# Designing a minibinder for a Thiomonas ANTAR domain-containing protein

The target is an ANTAR domain-containing protein from Thiomonas.

Target sequence: MISRLEAAQRVIAMARLGRKPTRDAARQTLDMIDLAENQLKRHSGSGVFDLSAARAAAAVLALDHLPNEATCIGAVRVLGWTISQLRENDPA

Starting binder sequence: SIDYDNFTEEDADRLLEQFKNSDNPIADMIVFLAKTPEGMRGLKDVIDEAEEDPDLTDEEIEKKLYKVSVKTMPILLRQAKRRRAAA

All structures and outcomes here are computed, and none has been checked by experiment.

## Binder helices 2 and 3

Would the E51K variant bind the target more weakly than the starting design, or more strongly? More weakly, the prediction says. Binder E51, on helix 3, forms a salt bridge with target R27. Lysine still touches that arginine, but probably suffers from bringing like charges together.

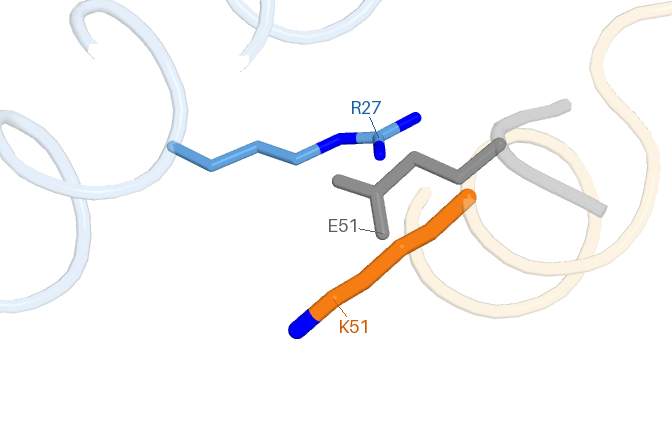
E51K beside target R27, with the old side chain gray, the new one orange and target residues blue. These views use one predicted model apiece and draw its polar contacts as dashes; the discussion ignores those that don't recur across predictions.

Gain, loss or no change from A34H? A large predicted loss, with no reliable placement of the binder. Binder A34, on helix 2, rests against target A56 and makes a backbone hydrogen bond to target R55. Such a close approach may leave no room for a ring.

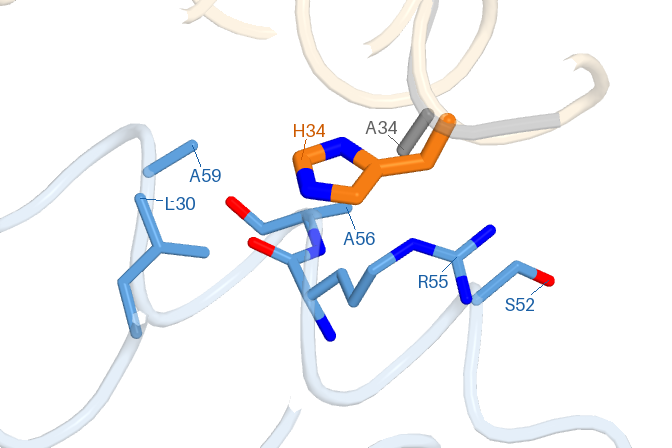
A34H, laid onto the earlier design's pose, near target S52, R55 and A56.

Which direction does binding move with D5E/K44L/D45K/P54E? Downward, as modelled. Binder K44 has a salt bridge with target D34, whereas leucine only grazes target L30. Binder E54 brushes target R23, and binder positions 5 and 45 make no lasting contact. The lost bridge is a plausible cause, though this trial cannot isolate it.

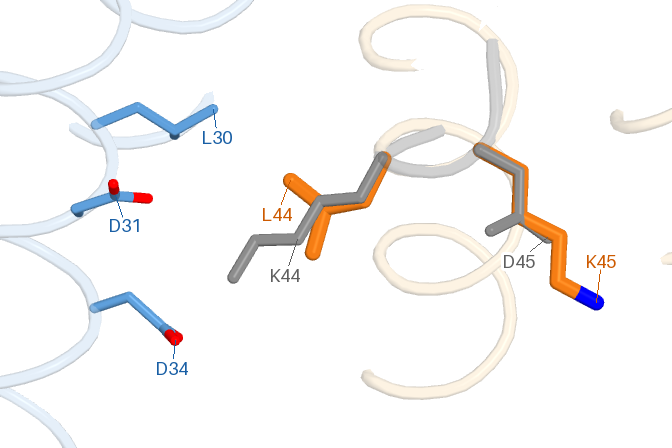
K44L and D45K near target L30, D31 and D34.

If L43F went into the binder, would the complex be more or less stable? Less stable, by prediction. Binder L43, on helix 3, lies against target A59. Phenylalanine also reaches target L63, but binder I47 loses target A59 and binder D58 loses its hydrogen bond to target H65. The ring seems to disturb the surrounding fit.

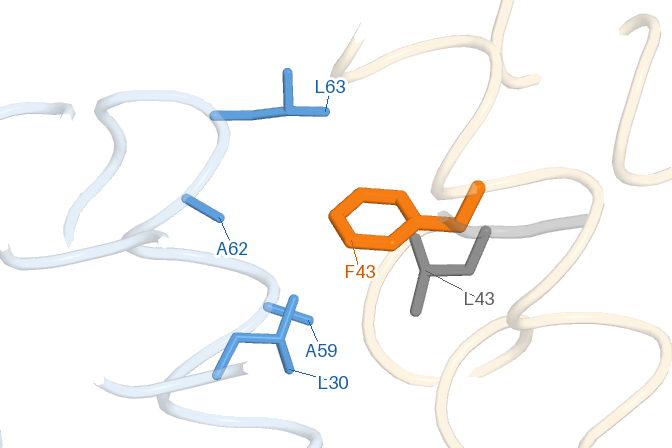
L43F near target A59, A62 and L63.

Does I26F/L43K/K44H/E51M make the association less stable? Yes, far less in the prediction, which finds no trustworthy pose. The original binder residues contact target H65, A59, D34 and R27, respectively. Removing salt-bridge partners while putting a charge into a hydrophobic patch could explain this, but no single substitution can be blamed.

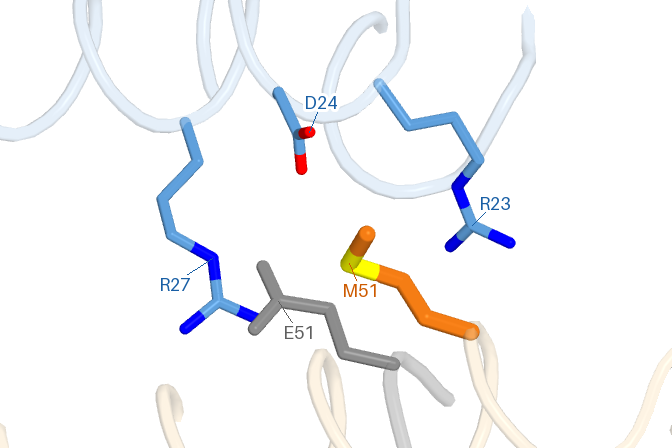
E51M near target R23, D24 and R27.

Would the I30V variant bind more weakly or more strongly? More strongly, according to the prediction. Binder I30, on helix 2, meets target A56, A59, V60 and L63. Valine keeps only A59 and V60, while binder M40 gains target R55. The contacts alone do not explain the improvement, though a shorter side chain may let the helices settle more comfortably. This variant becomes the current lead.

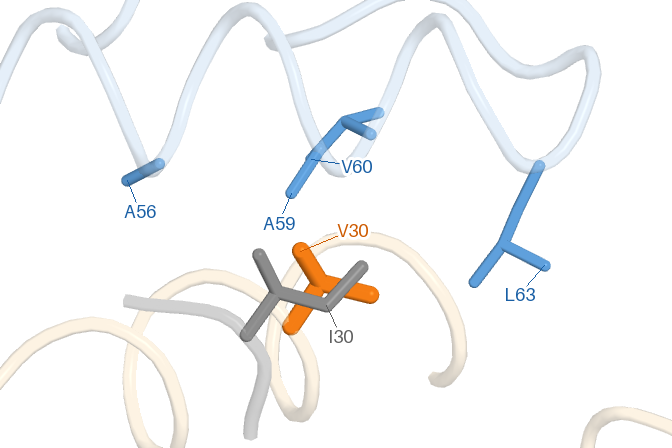
I30V against target A56, A59, V60 and L63.

Gain, loss or no change from A34W? A large predicted loss against the current lead. Alanine sits close to target R55 and A56, and with tryptophan no dependable complex emerges. As with histidine, crowding is the likely reason.

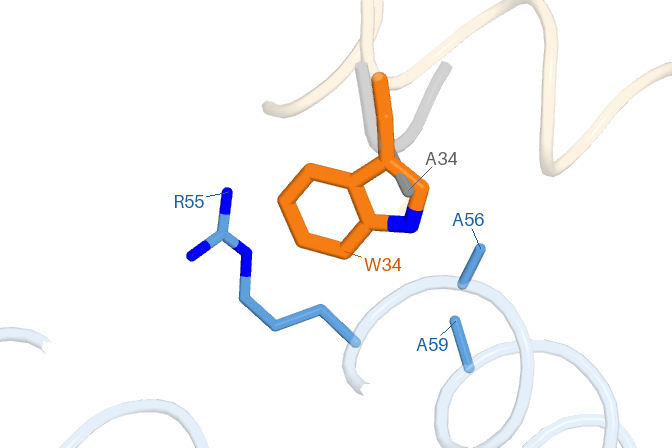
A34W near target R55, A56 and A59.

Which direction does binding move with A50P? Sharply downward, in the model. Either residue only skims target R23 and L63, but with proline, binder I47 loses target A62 and binder L65 loses target L63. Proline lacks the backbone amide hydrogen that a helix needs, so it probably distorts helix 3.

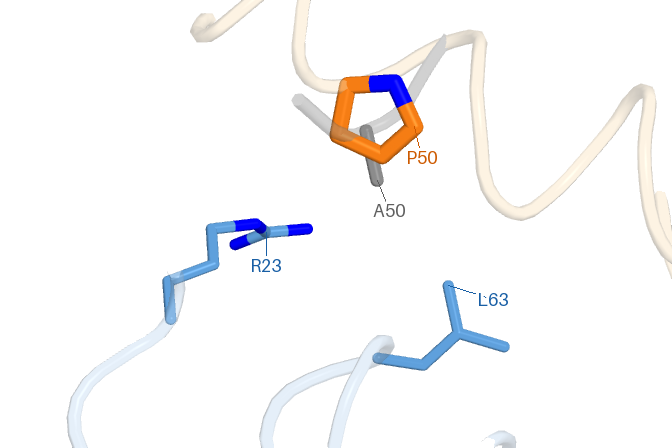
A50P near target R23 and L63.

## The target's loop and neighbouring helices

If A27E went into the binder, would the complex be more or less stable? More stable, as computed. Binder A27, on helix 2, contacts just target V60. Glutamate keeps that contact, extends to P67 and N68 in the target's loop, and hydrogen-bonds to target T71 and to both the backbone and side chain of N68. Its length and carboxylate appear well matched to these donors. A27E joins I30V in the current lead.

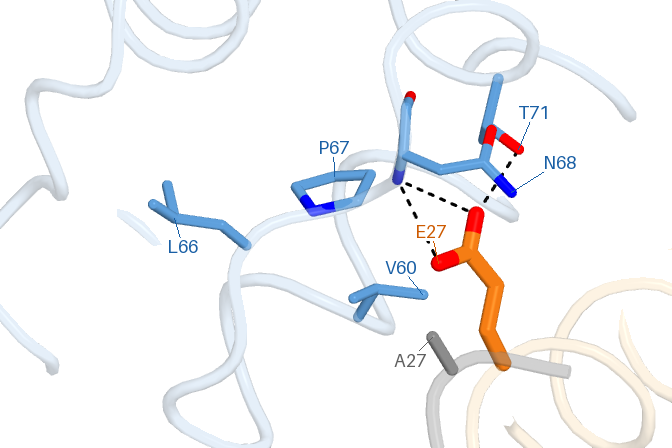
A27E near target V60, P67, N68 and T71.

Does A34K make the association less stable? Yes, it is predicted to be much less stable. Lysine touches target S52 and A56 but forfeits alanine's backbone hydrogen bond to target R55, and binder V30 and I61 lose hydrophobic contacts. Even a flexible side chain seems too large here.

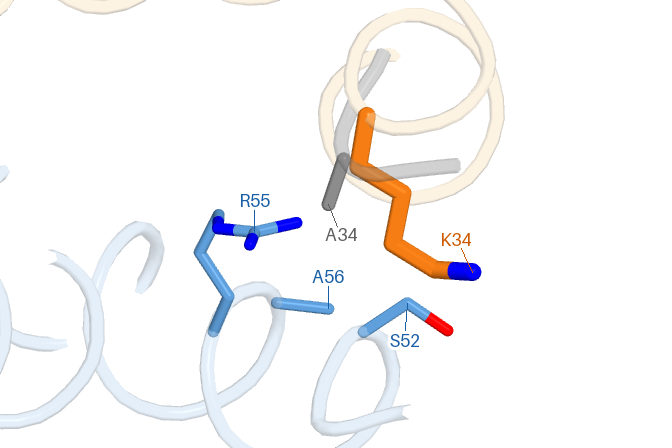
A34K near target S52, R55 and A56.

Would the L16K variant bind more weakly or more strongly than the current lead? Probably neither, as the predictions are roughly equal. Binder position 16, on helix 1, makes no persistent target contact with either residue. The current lead keeps leucine.

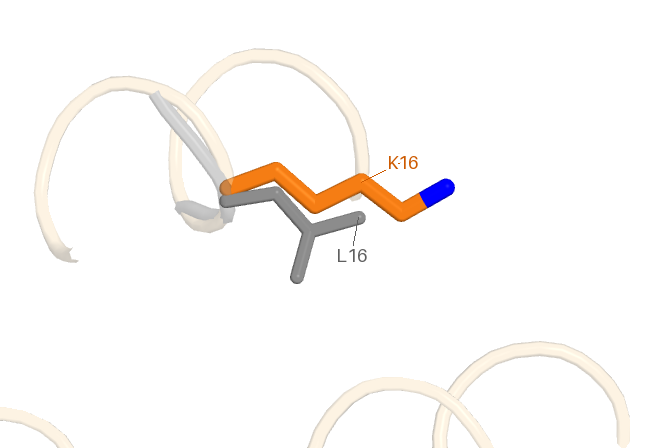
L16K, with no target residue close enough to be drawn.

Gain, loss or no change from K44Y/A50Y/D53N/V70L? A predicted gain. Binder Y44 trades lysine's salt bridge for hydrogen bonds to target D31 and D34, and lies against target R27 and L30. Binder Y50 reaches well beyond alanine to engage target R23, L63 and D64. Binder positions 53 and 70 have no regular target contact. The tyrosines, offering broad rings and polar tips, are the likeliest contributors, though neither is tested alone. All four substitutions enter the current lead.

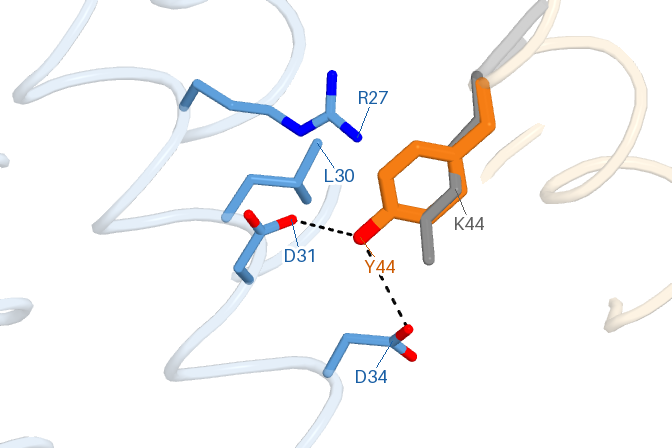
K44Y near target R27, L30, D31 and D34.

Which direction does binding move with I26Q/E27Y/I47T/D58L? Steeply downward, with no credible pose predicted. Binder I26 only brushes target H65, but the other substitutions remove E27's hydrogen bonds to target N68 and T71, shrink I47 where it covers target A59, A62 and L63, and eliminate D58's hydrogen bond to target H65. Their separate costs are unknown.

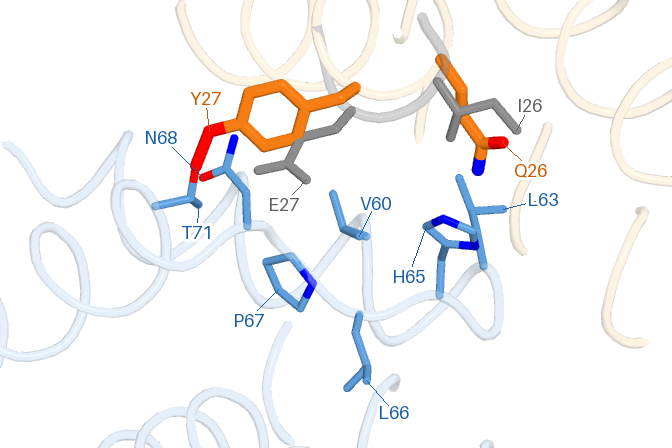
E27Y and I26Q near target V60, H65, N68 and T71.

## The hydrophobic patch and its polar edges

If S1M/D13E/V30I/V31S went into the binder, would the complex be more or less stable? Less stable, the model suggests. Binder I30 adds target L63 to valine's contacts with A56, A59 and V60. Binder position 31 still only grazes target A56, and positions 1 and 13 remain uninvolved. The result agrees with the earlier preference for valine at 30, although the other substitutions may contribute.

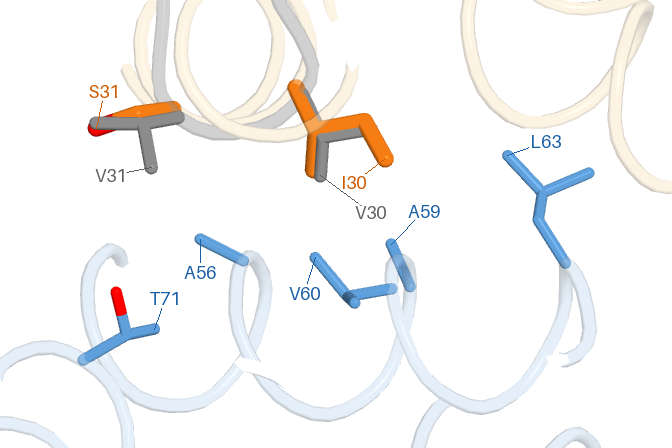
V30I and V31S near target A56, A59, V60 and L63.

Does L43F make the association less stable when tried in the current lead? Yes, predicted stability falls. Phenylalanine again adds target L63 to leucine's contact with A59, and binder I47 again loses A59, while binder V30 loses target A56. The ring's extra contact apparently comes at its neighbours' expense.

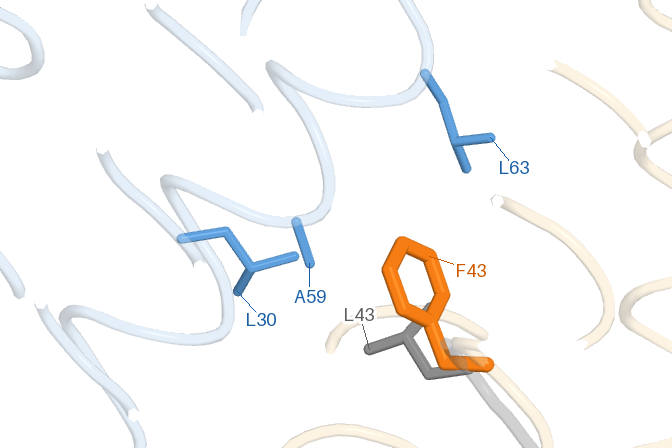
L43F near target L30, A59 and L63.

Would the D23E/V31A/Y44L/Y50A variant bind more weakly or more strongly? More weakly, by prediction. Binder L44 cannot make tyrosine's hydrogen bonds to target D31 and D34, and scarcely reaches target R27 and L30. Binder A50 makes a backbone hydrogen bond to target R23 but gives up the ring's contacts. Little changes at binder positions 23 and 31, which supports a role for the tyrosines without separating them.

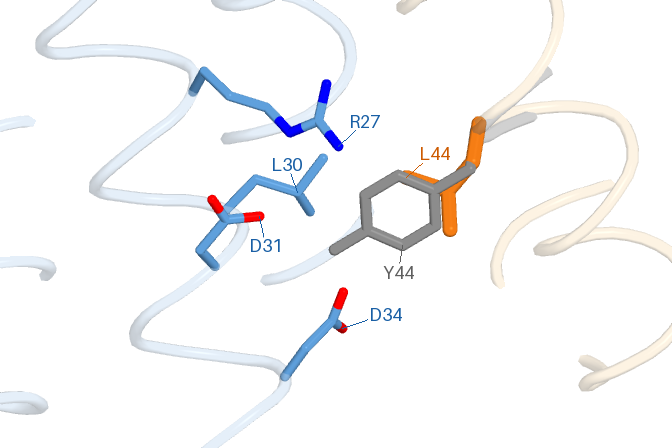
Y44L near target R27, L30, D31 and D34.

Gain, loss or no change from E27R? A predicted loss. Binder E27's hydrogen bonds to target N68 and T71 disappear, and arginine makes only glancing contact with target V60 and N68. Arginine donates hydrogen bonds, whereas this site appears to want an acceptor.

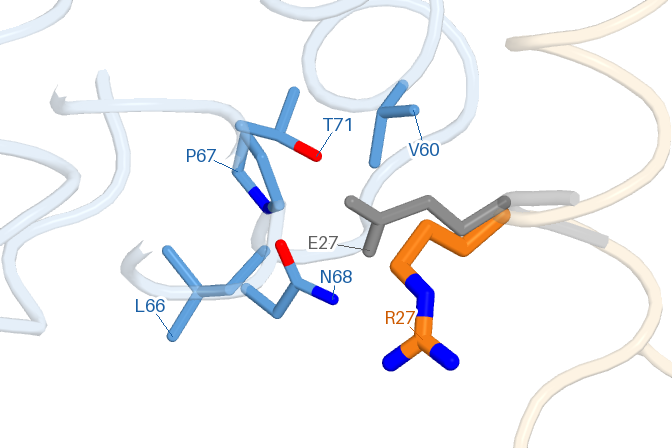
E27R near target V60, P67, N68 and T71.

Which direction does binding move with E27F? Downward, as computed. Phenylalanine leans on target T71 but loses glutamate's hydrogen bonds and its contacts with target V60, P67 and N68. Hydrophobic bulk seems a poor replacement for those polar interactions.

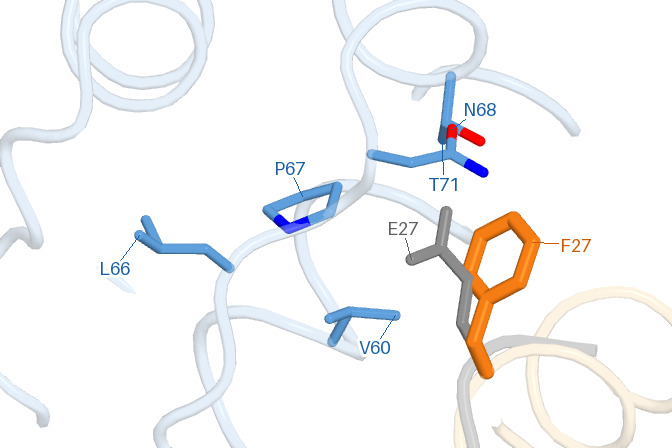
E27F near target V60, P67, N68 and T71.

If P54E went into the binder, would the complex be more or less stable? About equally stable, in the prediction. Binder P54, in a loop, rests against target R23, and glutamate keeps that contact and adds a salt bridge. Solvent exposure or added loop flexibility may offset the new attraction. The current lead keeps proline.

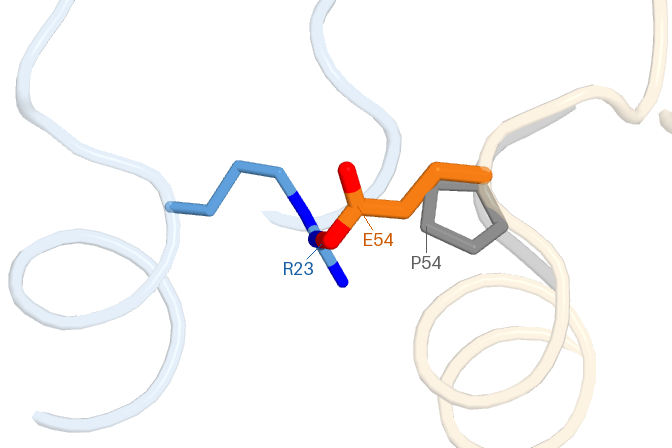
P54E beside target R23.

## What the target wants from a binder

The best design overall carries A27E/I30V/K44Y/A50Y/D53N/V70L. It is predicted to bind far better than the starting design, with a confidently modelled interface.

Final binder sequence: SIDYDNFTEEDADRLLEQFKNSDNPIEDMVVFLAKTPEGMRGLYDVIDEYEENPDLTDEEIEKKLYKVSLKTMPILLRQAKRRRAAA

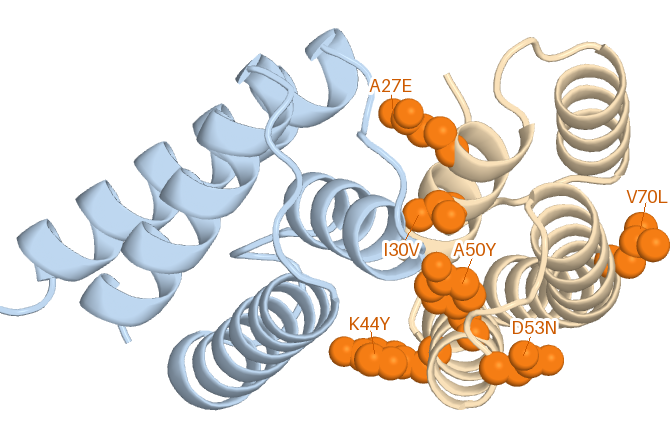
The whole final complex, with the target pale blue, the binder pale orange and side chains that differ from the start as orange spheres.

The predictions favor modest aliphatic side chains over the target's hydrophobic patch of A56, A59, V60, A62 and L63. Binder V30, L43 and I47 cover it, with I61 and L65 also meeting target L63. Binder position 34 needs to stay small, like alanine, beside target R55 and A56.

Around that patch, they favor matched polar groups: glutamate at binder position 27 for target N68 and T71, and an acid at 51 for target R27. Binder D48 also pairs with target R27, and binder D58 with target H65, though neither is tested alone. Tyrosines at binder positions 44 and 50 are favored as part of a group, the first reaching target D31 and D34 and the second target R23, L63 and D64.

The predictions argue against larger residues at binder position 34, isoleucine at 30, phenylalanine at 43, proline at 50, lysine at 51, and arginine or phenylalanine at 27. An added contact is no guarantee of stronger predicted binding, especially when neighbouring residues lose theirs.